# Nanobody mutations against 2-C-methyl-D-erythritol 4-phosphate cytidylyltransferase

A loop arginine is the landmark of this site on bacterial 2-C-methyl-D-erythritol 4-phosphate cytidylyltransferase, an enzyme of isoprenoid precursor synthesis. The starting nanobody (VHH) meets both its side chain and its backbone, and also lies against a neighboring helical stretch of hydrophobic and charged residues.

Target sequence: MSTSPEVPMSKVTVLIPAAGMGRRMGKAVAKQFLPLGDKPMLAHTLLAFQRTSEIDEIIPILSREDMEGCLRDIIEQYHITKVRTLVVGGKERQDSVMNGLQKLEKDASVVLVHDGVRPFVTPDMIRESIEPARKGECIAVGVPLKDTVKEVDDKQLVRHTLERSRLWAIQTPQAFPVKILKRAYEESYKHHVYGTDDATLVERAGGTVRVIMGSYENIKITTPEDLILAEEILKRR

Starting nanobody: QLQLVESGGGLVQAGGSMRLSCAASRNLKYSNMGWHRQAPGKQRELVAKIMLKNTDYADSVKGRFTISRDNTKNTVYLQMNSLKVEDTAVYYCAAEFILTGETYWGQGTQVTVSS

Predicted complex (target, then binder):
Amino acid sequence: MSTSPEVPMSKVTVLIPAAGMGRRMGKAVAKQFLPLGDKPMLAHTLLAFQRTSEIDEIIPILSREDMEGCLRDIIEQYHITKVRTLVVGGKERQDSVMNGLQKLEKDASVVLVHDGVRPFVTPDMIRESIEPARKGECIAVGVPLKDTVKEVDDKQLVRHTLERSRLWAIQTPQAFPVKILKRAYEESYKHHVYGTDDATLVERAGGTVRVIMGSYENIKITTPEDLILAEEILKRR
Amino acid sequence: QLQLVESGGGLVQAGGSMRLSCAASRNLKYSNMGWHRQAPGKQRELVAKIMLKNTDYADSVKGRFTISRDNTKNTVYLQMNSLKVEDTAVYYCAAEFILTGETYWGQGTQVTVSS
């Protein structure tokens, strides 16, 4: 196995899964295209990466029916120059990210994965995840949990209370050396393993993941209530 | 189907300029268009690509080559300035349609840079 600790020409690429179950908000339009302030939600997400100088390429991962609208109404409209291709999504988020991994340029050395419905990621948060990944670390952004967490059984009876002081809510971006994430994905399909995030797949492949501080405002917008909160967050920016 | 026809190649002295054209038989707006080149004994390499107005270049040609497109004429251009002998190659136009994933190649045009 050959490693080059720092290559001056190496690229940092972010994969943006946005092909999932976008209709859950009861709208005719996929949720990542719903307005948030004066722009589609996905436009806010893509612009955060566009404005981060350490990101060389952005690869949105979309359902086929959403691709033309994204090209016209987001990428063209908001001049997102770091998008040079789109990738069609798969059945699950993991399949979508796998499709994106297969489209990485040969000179990509660090890959980030970031949910398309997390529009409040900041350039500082992105940058802080990239630098350790350049050094071979696997990084997830997160925040300490505030609520007490209980494990319950099928009857919703409490089995025990988890120790909150060591628990974090995991967000995106998540940043990895390309070779490590590709291997974790290959292993996951070989062993029929599905995870809820990319860090889980790296852990199951024997890798170590470090959590760095995110923001409680870096929410994933999945419900109408989340969108109301998102509008308030946007006003403060 | 798509037909891609390259034109504009030929012989040029080092330091000179040349413009390649790639005419398509149909609209190219939502396509990833590229110019590739293959020098004798070498593998084909990407030179420049464009999607909408988003461009990218191989390091060896940055600052010397410019890719552009005219969607009203269904044509992609490669303006090559400050040509060097090592730019000698067959240049190929390629189109990848983002909405379908289909990829098409032209027949290639020879560019020869003499010292």

All structures and binding changes here come from computational prediction, and none has been measured. Numbering runs sequentially along each chain and follows no antibody scheme. Each mutant is made from, and compared with, the template, meaning the best design up to that point.

## I98F

Binder I98, in CDR3, rests against target L86. Replacing it with phenylalanine gives a predicted gain, and I98F enters the template.

F98 keeps L86, reaches target M67 and L71, and hydrogen bonds through its backbone to target R64. Binder M51 and L52 also gain contacts, while binder N32 and L99 lose hydrogen bonds and binder E96 loses a salt bridge. The ring probably covers the hydrophobic patch between helix and loop well enough to outweigh those losses.

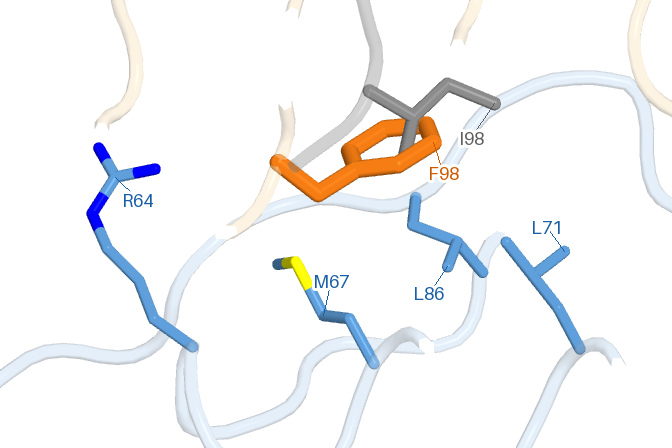
I98F, with the old side chain in gray, the new one in orange, and target R64, M67, L71 and L86 in blue. Dashes in these pictures mark polar contacts in a single prediction; the description keeps to bonds found in a majority of the models.

## T100P

T100, in the binder's CDR3, only grazes target R64. The proline mutant is predicted to bind far more weakly and is set aside.

No reliable bound arrangement emerges. With so little contact to lose, the likely cause is proline's restricted backbone, which may distort the loop carrying F98.

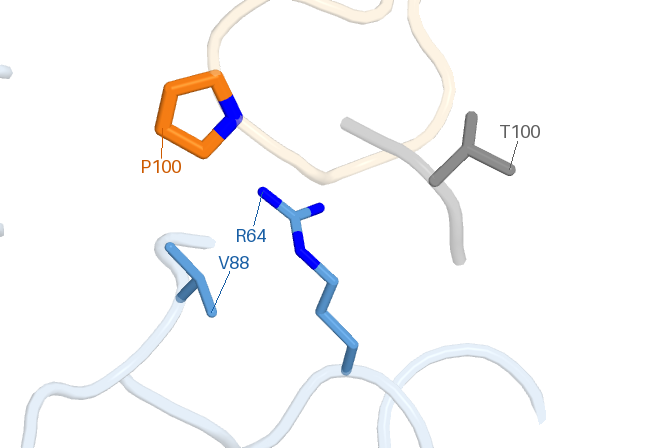
T100P laid onto the template's pose, with target R64 and V88.

## M51F

Binder M51, in CDR2, sits among target L71, V83, R84 and T85. Phenylalanine here is expected to hurt badly, so the template keeps methionine.

The mutant cannot be placed on the target with confidence. A rigid ring is plausibly too bulky for a space that accepts an aliphatic chain.

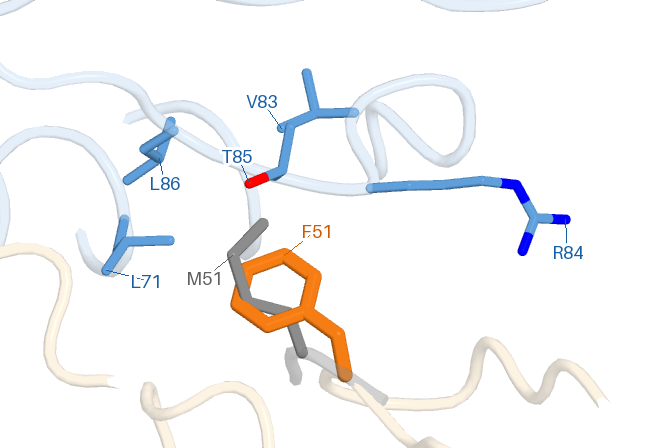
M51F among target L71, V83, R84, T85 and L86.

## N54Y

In CDR2, binder N54 hydrogen bonds to the backbone of target I80 and V83 and leans on T81. Tyrosine brings a large predicted loss and is not kept.

The binding geometry becomes uncertain. Asparagine's short amide can both donate and accept hydrogen bonds along an exposed backbone, an arrangement that the much longer tyrosine probably cannot reproduce.

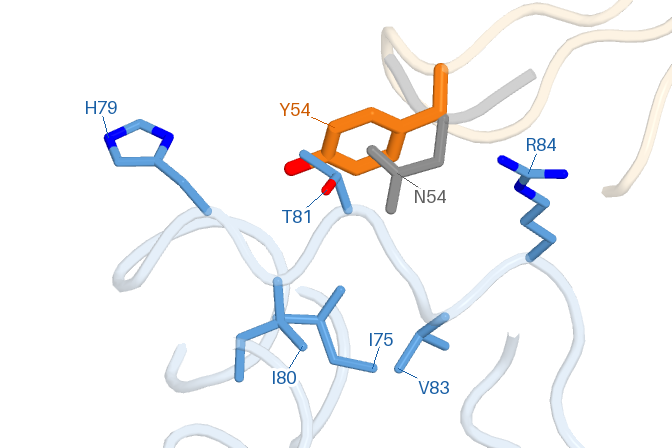
N54Y beside target I75, H79, I80, T81, V83 and R84.

## L52I

L52 of the binder's CDR2 lies against target L71, I75 and E76. With isoleucine, the nanobody is predicted to bind much more weakly, and leucine stays.

There is no trustworthy complex from which to read new contacts. Since the two residues match in size and are both hydrophobic, shape is the likely issue: branching next to the backbone may spoil the fit against the helix.

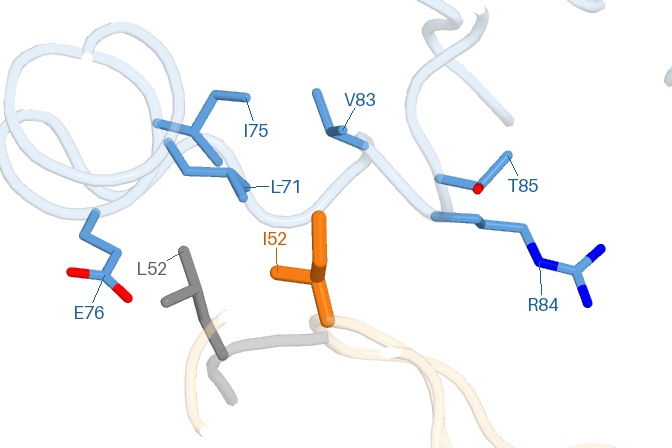
L52I with target L71, I75, E76, V83, R84 and T85.

## T55Q

Binder T55, in CDR2, makes only glancing contact with target R84. Glutamine leaves predicted binding about the same, and the template is unchanged.

Q55 engages R84 just as lightly, which suggests that this side chain contributes little. The salt bridge from binder K49 to target E105 disappears at no evident cost.

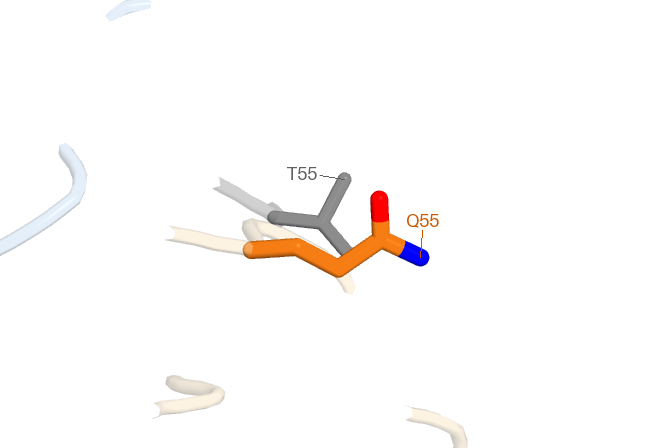
T55Q, with no target residue near enough to be drawn.

## M51L

This mutation puts leucine in place of binder M51, which contacts target L71, V83, R84 and T85. It is expected to help, and M51L joins I98F in the template.

L51 retains L71, R84 and T85 but gives up V83, so added contact does not explain the gain. Leucine may fill the space with less flexibility to lose than methionine and without the bulk of phenylalanine.

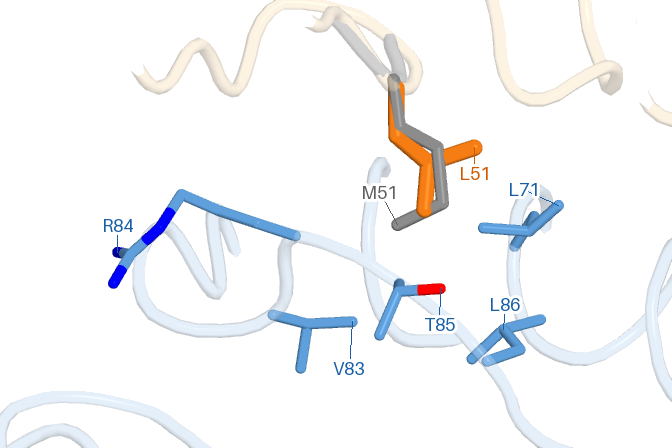
M51L among target L71, V83, R84, T85 and L86.

## D56N

In the current template, CDR2 residue D56 lies against target R84 and forms a salt bridge with it, but is also near the like charge of target E105. Asparagine makes no appreciable predicted difference and is not adopted.

N56 still touches R84 and now hydrogen bonds to E105, while binder K62 comes close to the like-charged target K11. Losing an attraction and relieving a repulsion at position 56 may roughly cancel.

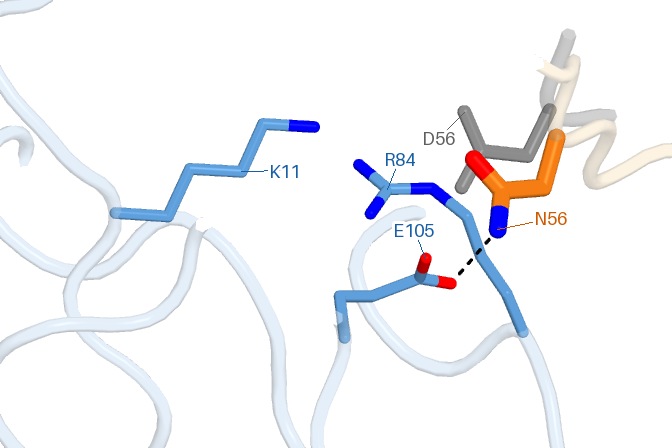
D56N with target K11, R84 and E105.

## K49W

Binder K49, in CDR2, forms a salt bridge with target E105. A predicted loss follows its replacement by tryptophan, so lysine remains.

W49 finds no lasting contact with the target. Losing the charge pair may contribute, although T55Q loses it harmlessly, so the bulky ring or the removal of positive charge from this area may matter too.

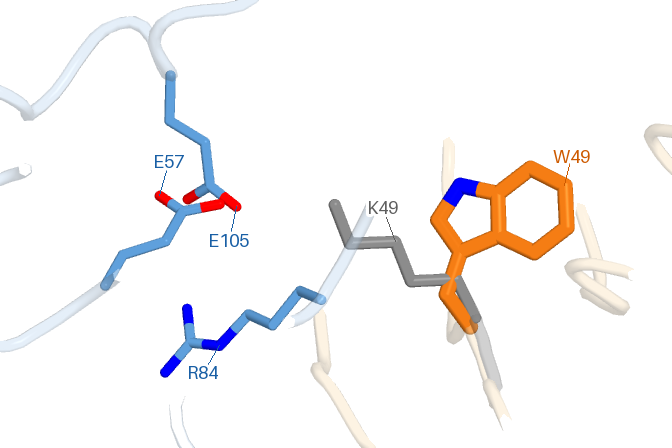
K49W with target E57, R84 and E105.

## L52E

Glutamate replaces binder L52, which rests on target L71, I75 and E76. The predicted loss is large, and the template stands.

The mutant has no dependable placement. A carboxylate would face hydrophobic side chains and the negative E76, probably a poor match on both counts. Together with L52I, this suggests a need for both leucine's chemistry and its shape.

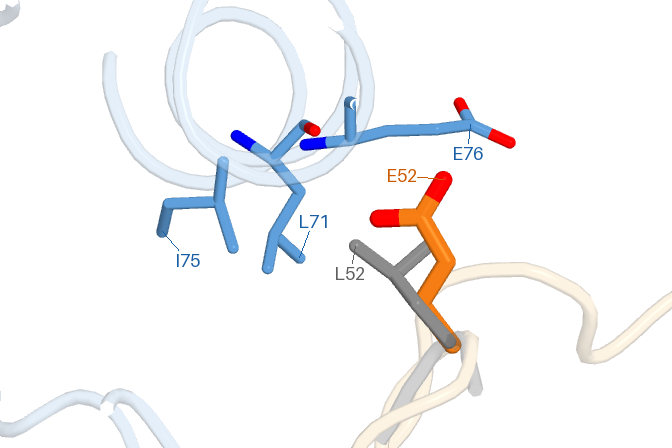
L52E overlaid on the template's pose, with target L71, I75 and E76.

## F98I

Binder F98 contacts target M67, L71 and L86, and its backbone bonds to target R64. Restoring isoleucine, now alongside L51, is expected to hurt, and F98 is retained.

I98 holds on to R64 and M67 but no longer reaches L71 or L86, and binder Y30 loses a hydrogen bond to target E76. The smaller side chain apparently spans too little of the patch, whether position 51 is methionine or leucine.

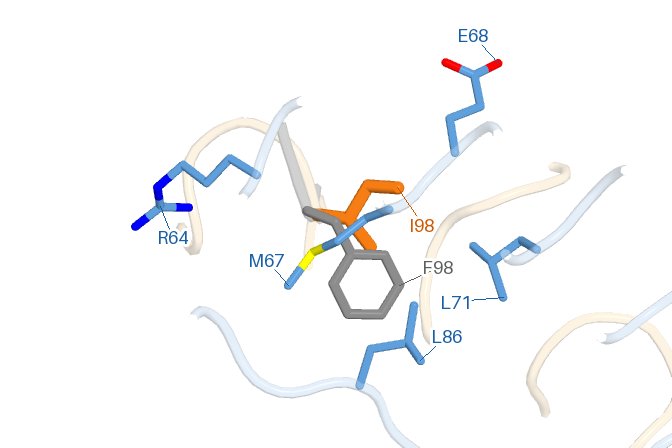
F98I with target R64, M67, E68, L71 and L86.

## D56Y

Binder D56, paired with target R84 and close to target E105, becomes tyrosine. The mutant is predicted to bind about as tightly as the template, which keeps aspartate.

Y56 lies against both R84 and E105. Binder N32 regains its hydrogen bond to the R84 backbone, and binder K62 approaches target K11. As with asparagine, new contact and less repulsion from E105 may offset the missing salt bridge.

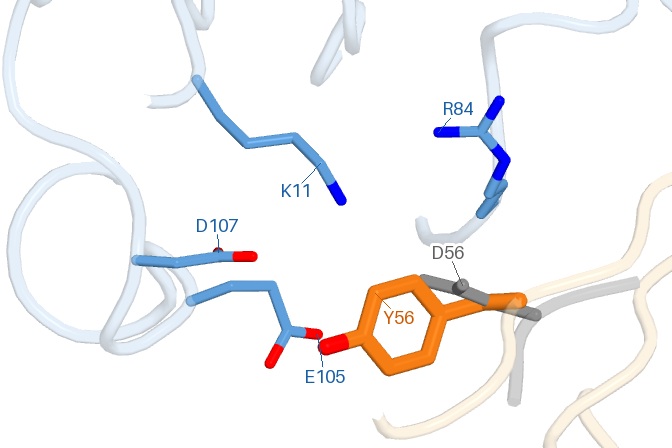
D56Y with target K11, R84, E105 and D107.

## N32Y

N32, in the binder's CDR1, only brushes target R84 and T85 in the template. Tyrosine is expected to hurt severely and is not carried forward.

No convincing complex is predicted. Light contact need not mean spare room, and a large ring here may collide with the target loop or the binder's own neighboring loops.

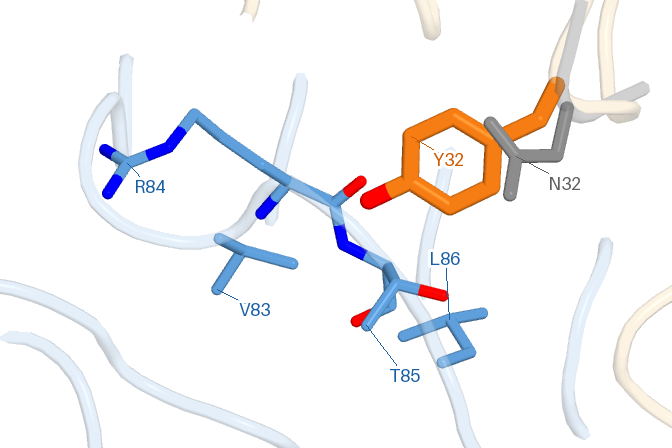
N32Y laid onto the template's pose, with target V83, R84, T85 and L86.

## F98G

Glycine removes the binder's F98 ring from its place against target M67, L71 and L86. Predicted binding is far weaker, so the template keeps phenylalanine.

G98 merely skims target V88, and the nanobody sits differently. Binder K49 picks up target E57 and T85, binder E96 pairs with target K103, and binder Y30 loses its bond to target E76. The new polar contacts seem unable to replace the hydrophobic anchor, and glycine may also loosen CDR3.

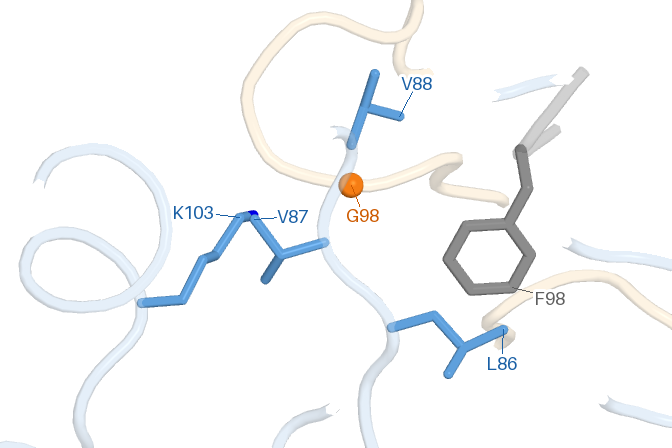
F98G, with the template laid onto the mutant's pose and target L86, V87, V88 and K103 drawn.

## L99S

In the template, CDR3 residue L99 has only marginal contact with target R64 and E65. The serine mutant is predicted to bind more tightly and becomes the template.

S99 itself hardly meets R64. Elsewhere, binder F98 adds contact with target T85, while binder L52 loses target L71. These shifts do not clearly explain the gain, though a small polar residue may suit a little-buried position and let F98 settle.

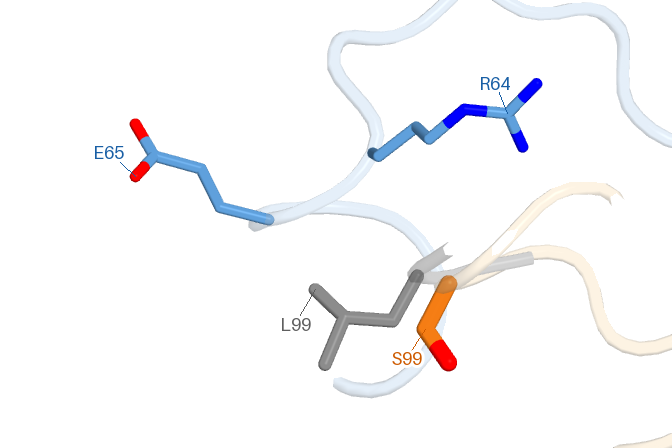
L99S beside target R64 and E65.

## T100E

Binder T100, at the fringe of target R64, changes to glutamate. The predicted effect is neutral, and threonine stays.

E100 remains in faint contact with R64 and forms no salt bridge despite the opposite charge. Its tolerance supports the idea that proline's difficulty here lies in the backbone.

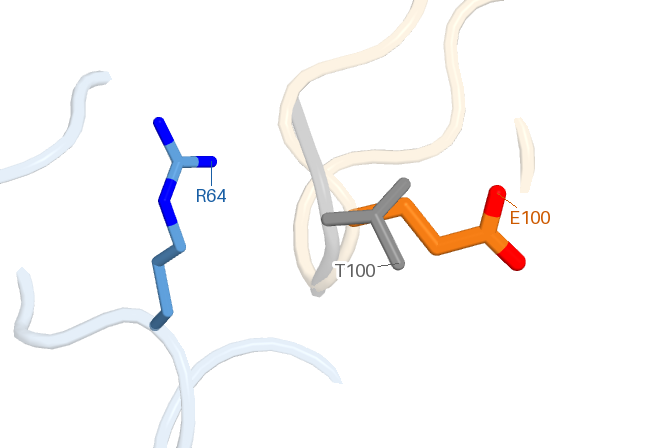
T100E beside target R64.

## K49Y

Tyrosine replaces binder K49, the salt-bridge partner of target E105. The result is a predicted loss, and the mutation is left out.

Y49 rests against target R84 but has no link to E105. Both aromatic replacements fall short, which suggests that a flexible, positive side chain suits this position better than a ring.

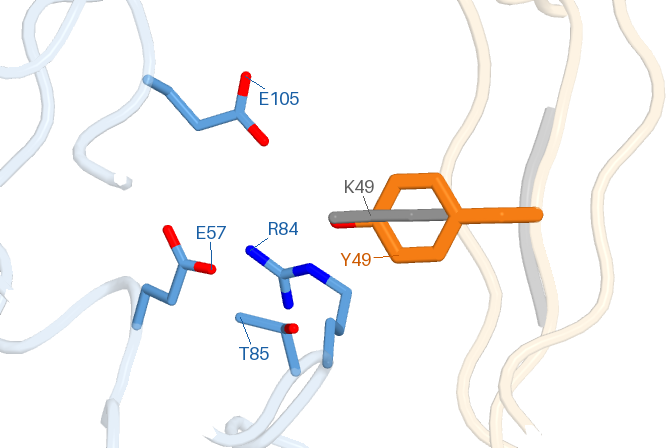
K49Y with target E57, R84, T85 and E105.

## M51L/I98F/L99S

The best design of the series carries M51L/I98F/L99S and is predicted to bind far more tightly than the starting nanobody, with a confidently modelled interface.

Final nanobody: QLQLVESGGGLVQAGGSMRLSCAASRNLKYSNMGWHRQAPGKQRELVAKILLKNTDYADSVKGRFTISRDNTKNTVYLQMNSLKVEDTAVYYCAAEFFSTGETYWGQGTQVTVSS

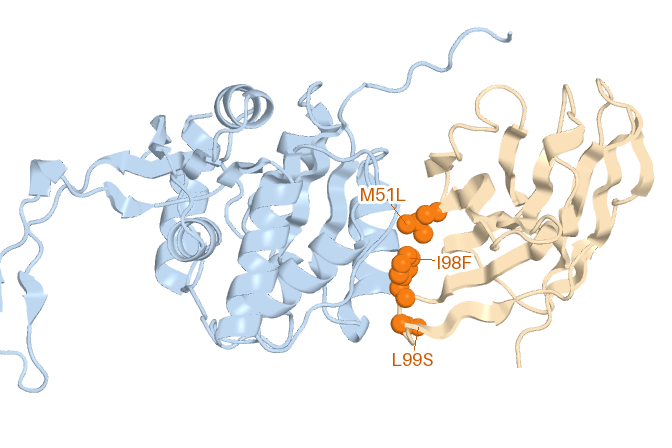
The whole final complex, with the target in pale blue, the binder in pale orange and the M51L/I98F/L99S side chains as orange spheres.

## What the predictions favor

The predictions favor a closely fitted hydrophobic center. At binder position 98, phenylalanine covers target M67, L71, T85 and L86 and outperforms smaller residues. Leucine is preferred at binder position 51, against target L71, R84 and T85, and at 52, against target I75 and E76.

Polar contacts surround that center. Asparagine is favored at binder position 54, bonding to the target backbone at I80 and V83, and lysine at 49, opposite target E105. Binder K29 and Y30 both engage target E76, and Y30 also lies along target E68, L71 and R72, though neither position is varied here. Serine is favored over leucine at binder position 99, while 55, 56 and 100 accept some substitutions without predicted benefit.

On the binder, the predictions argue against aromatic rings at 32, 49, 51 and 54, isoleucine or glutamate at 52, a smaller side chain at 98, and proline at 100.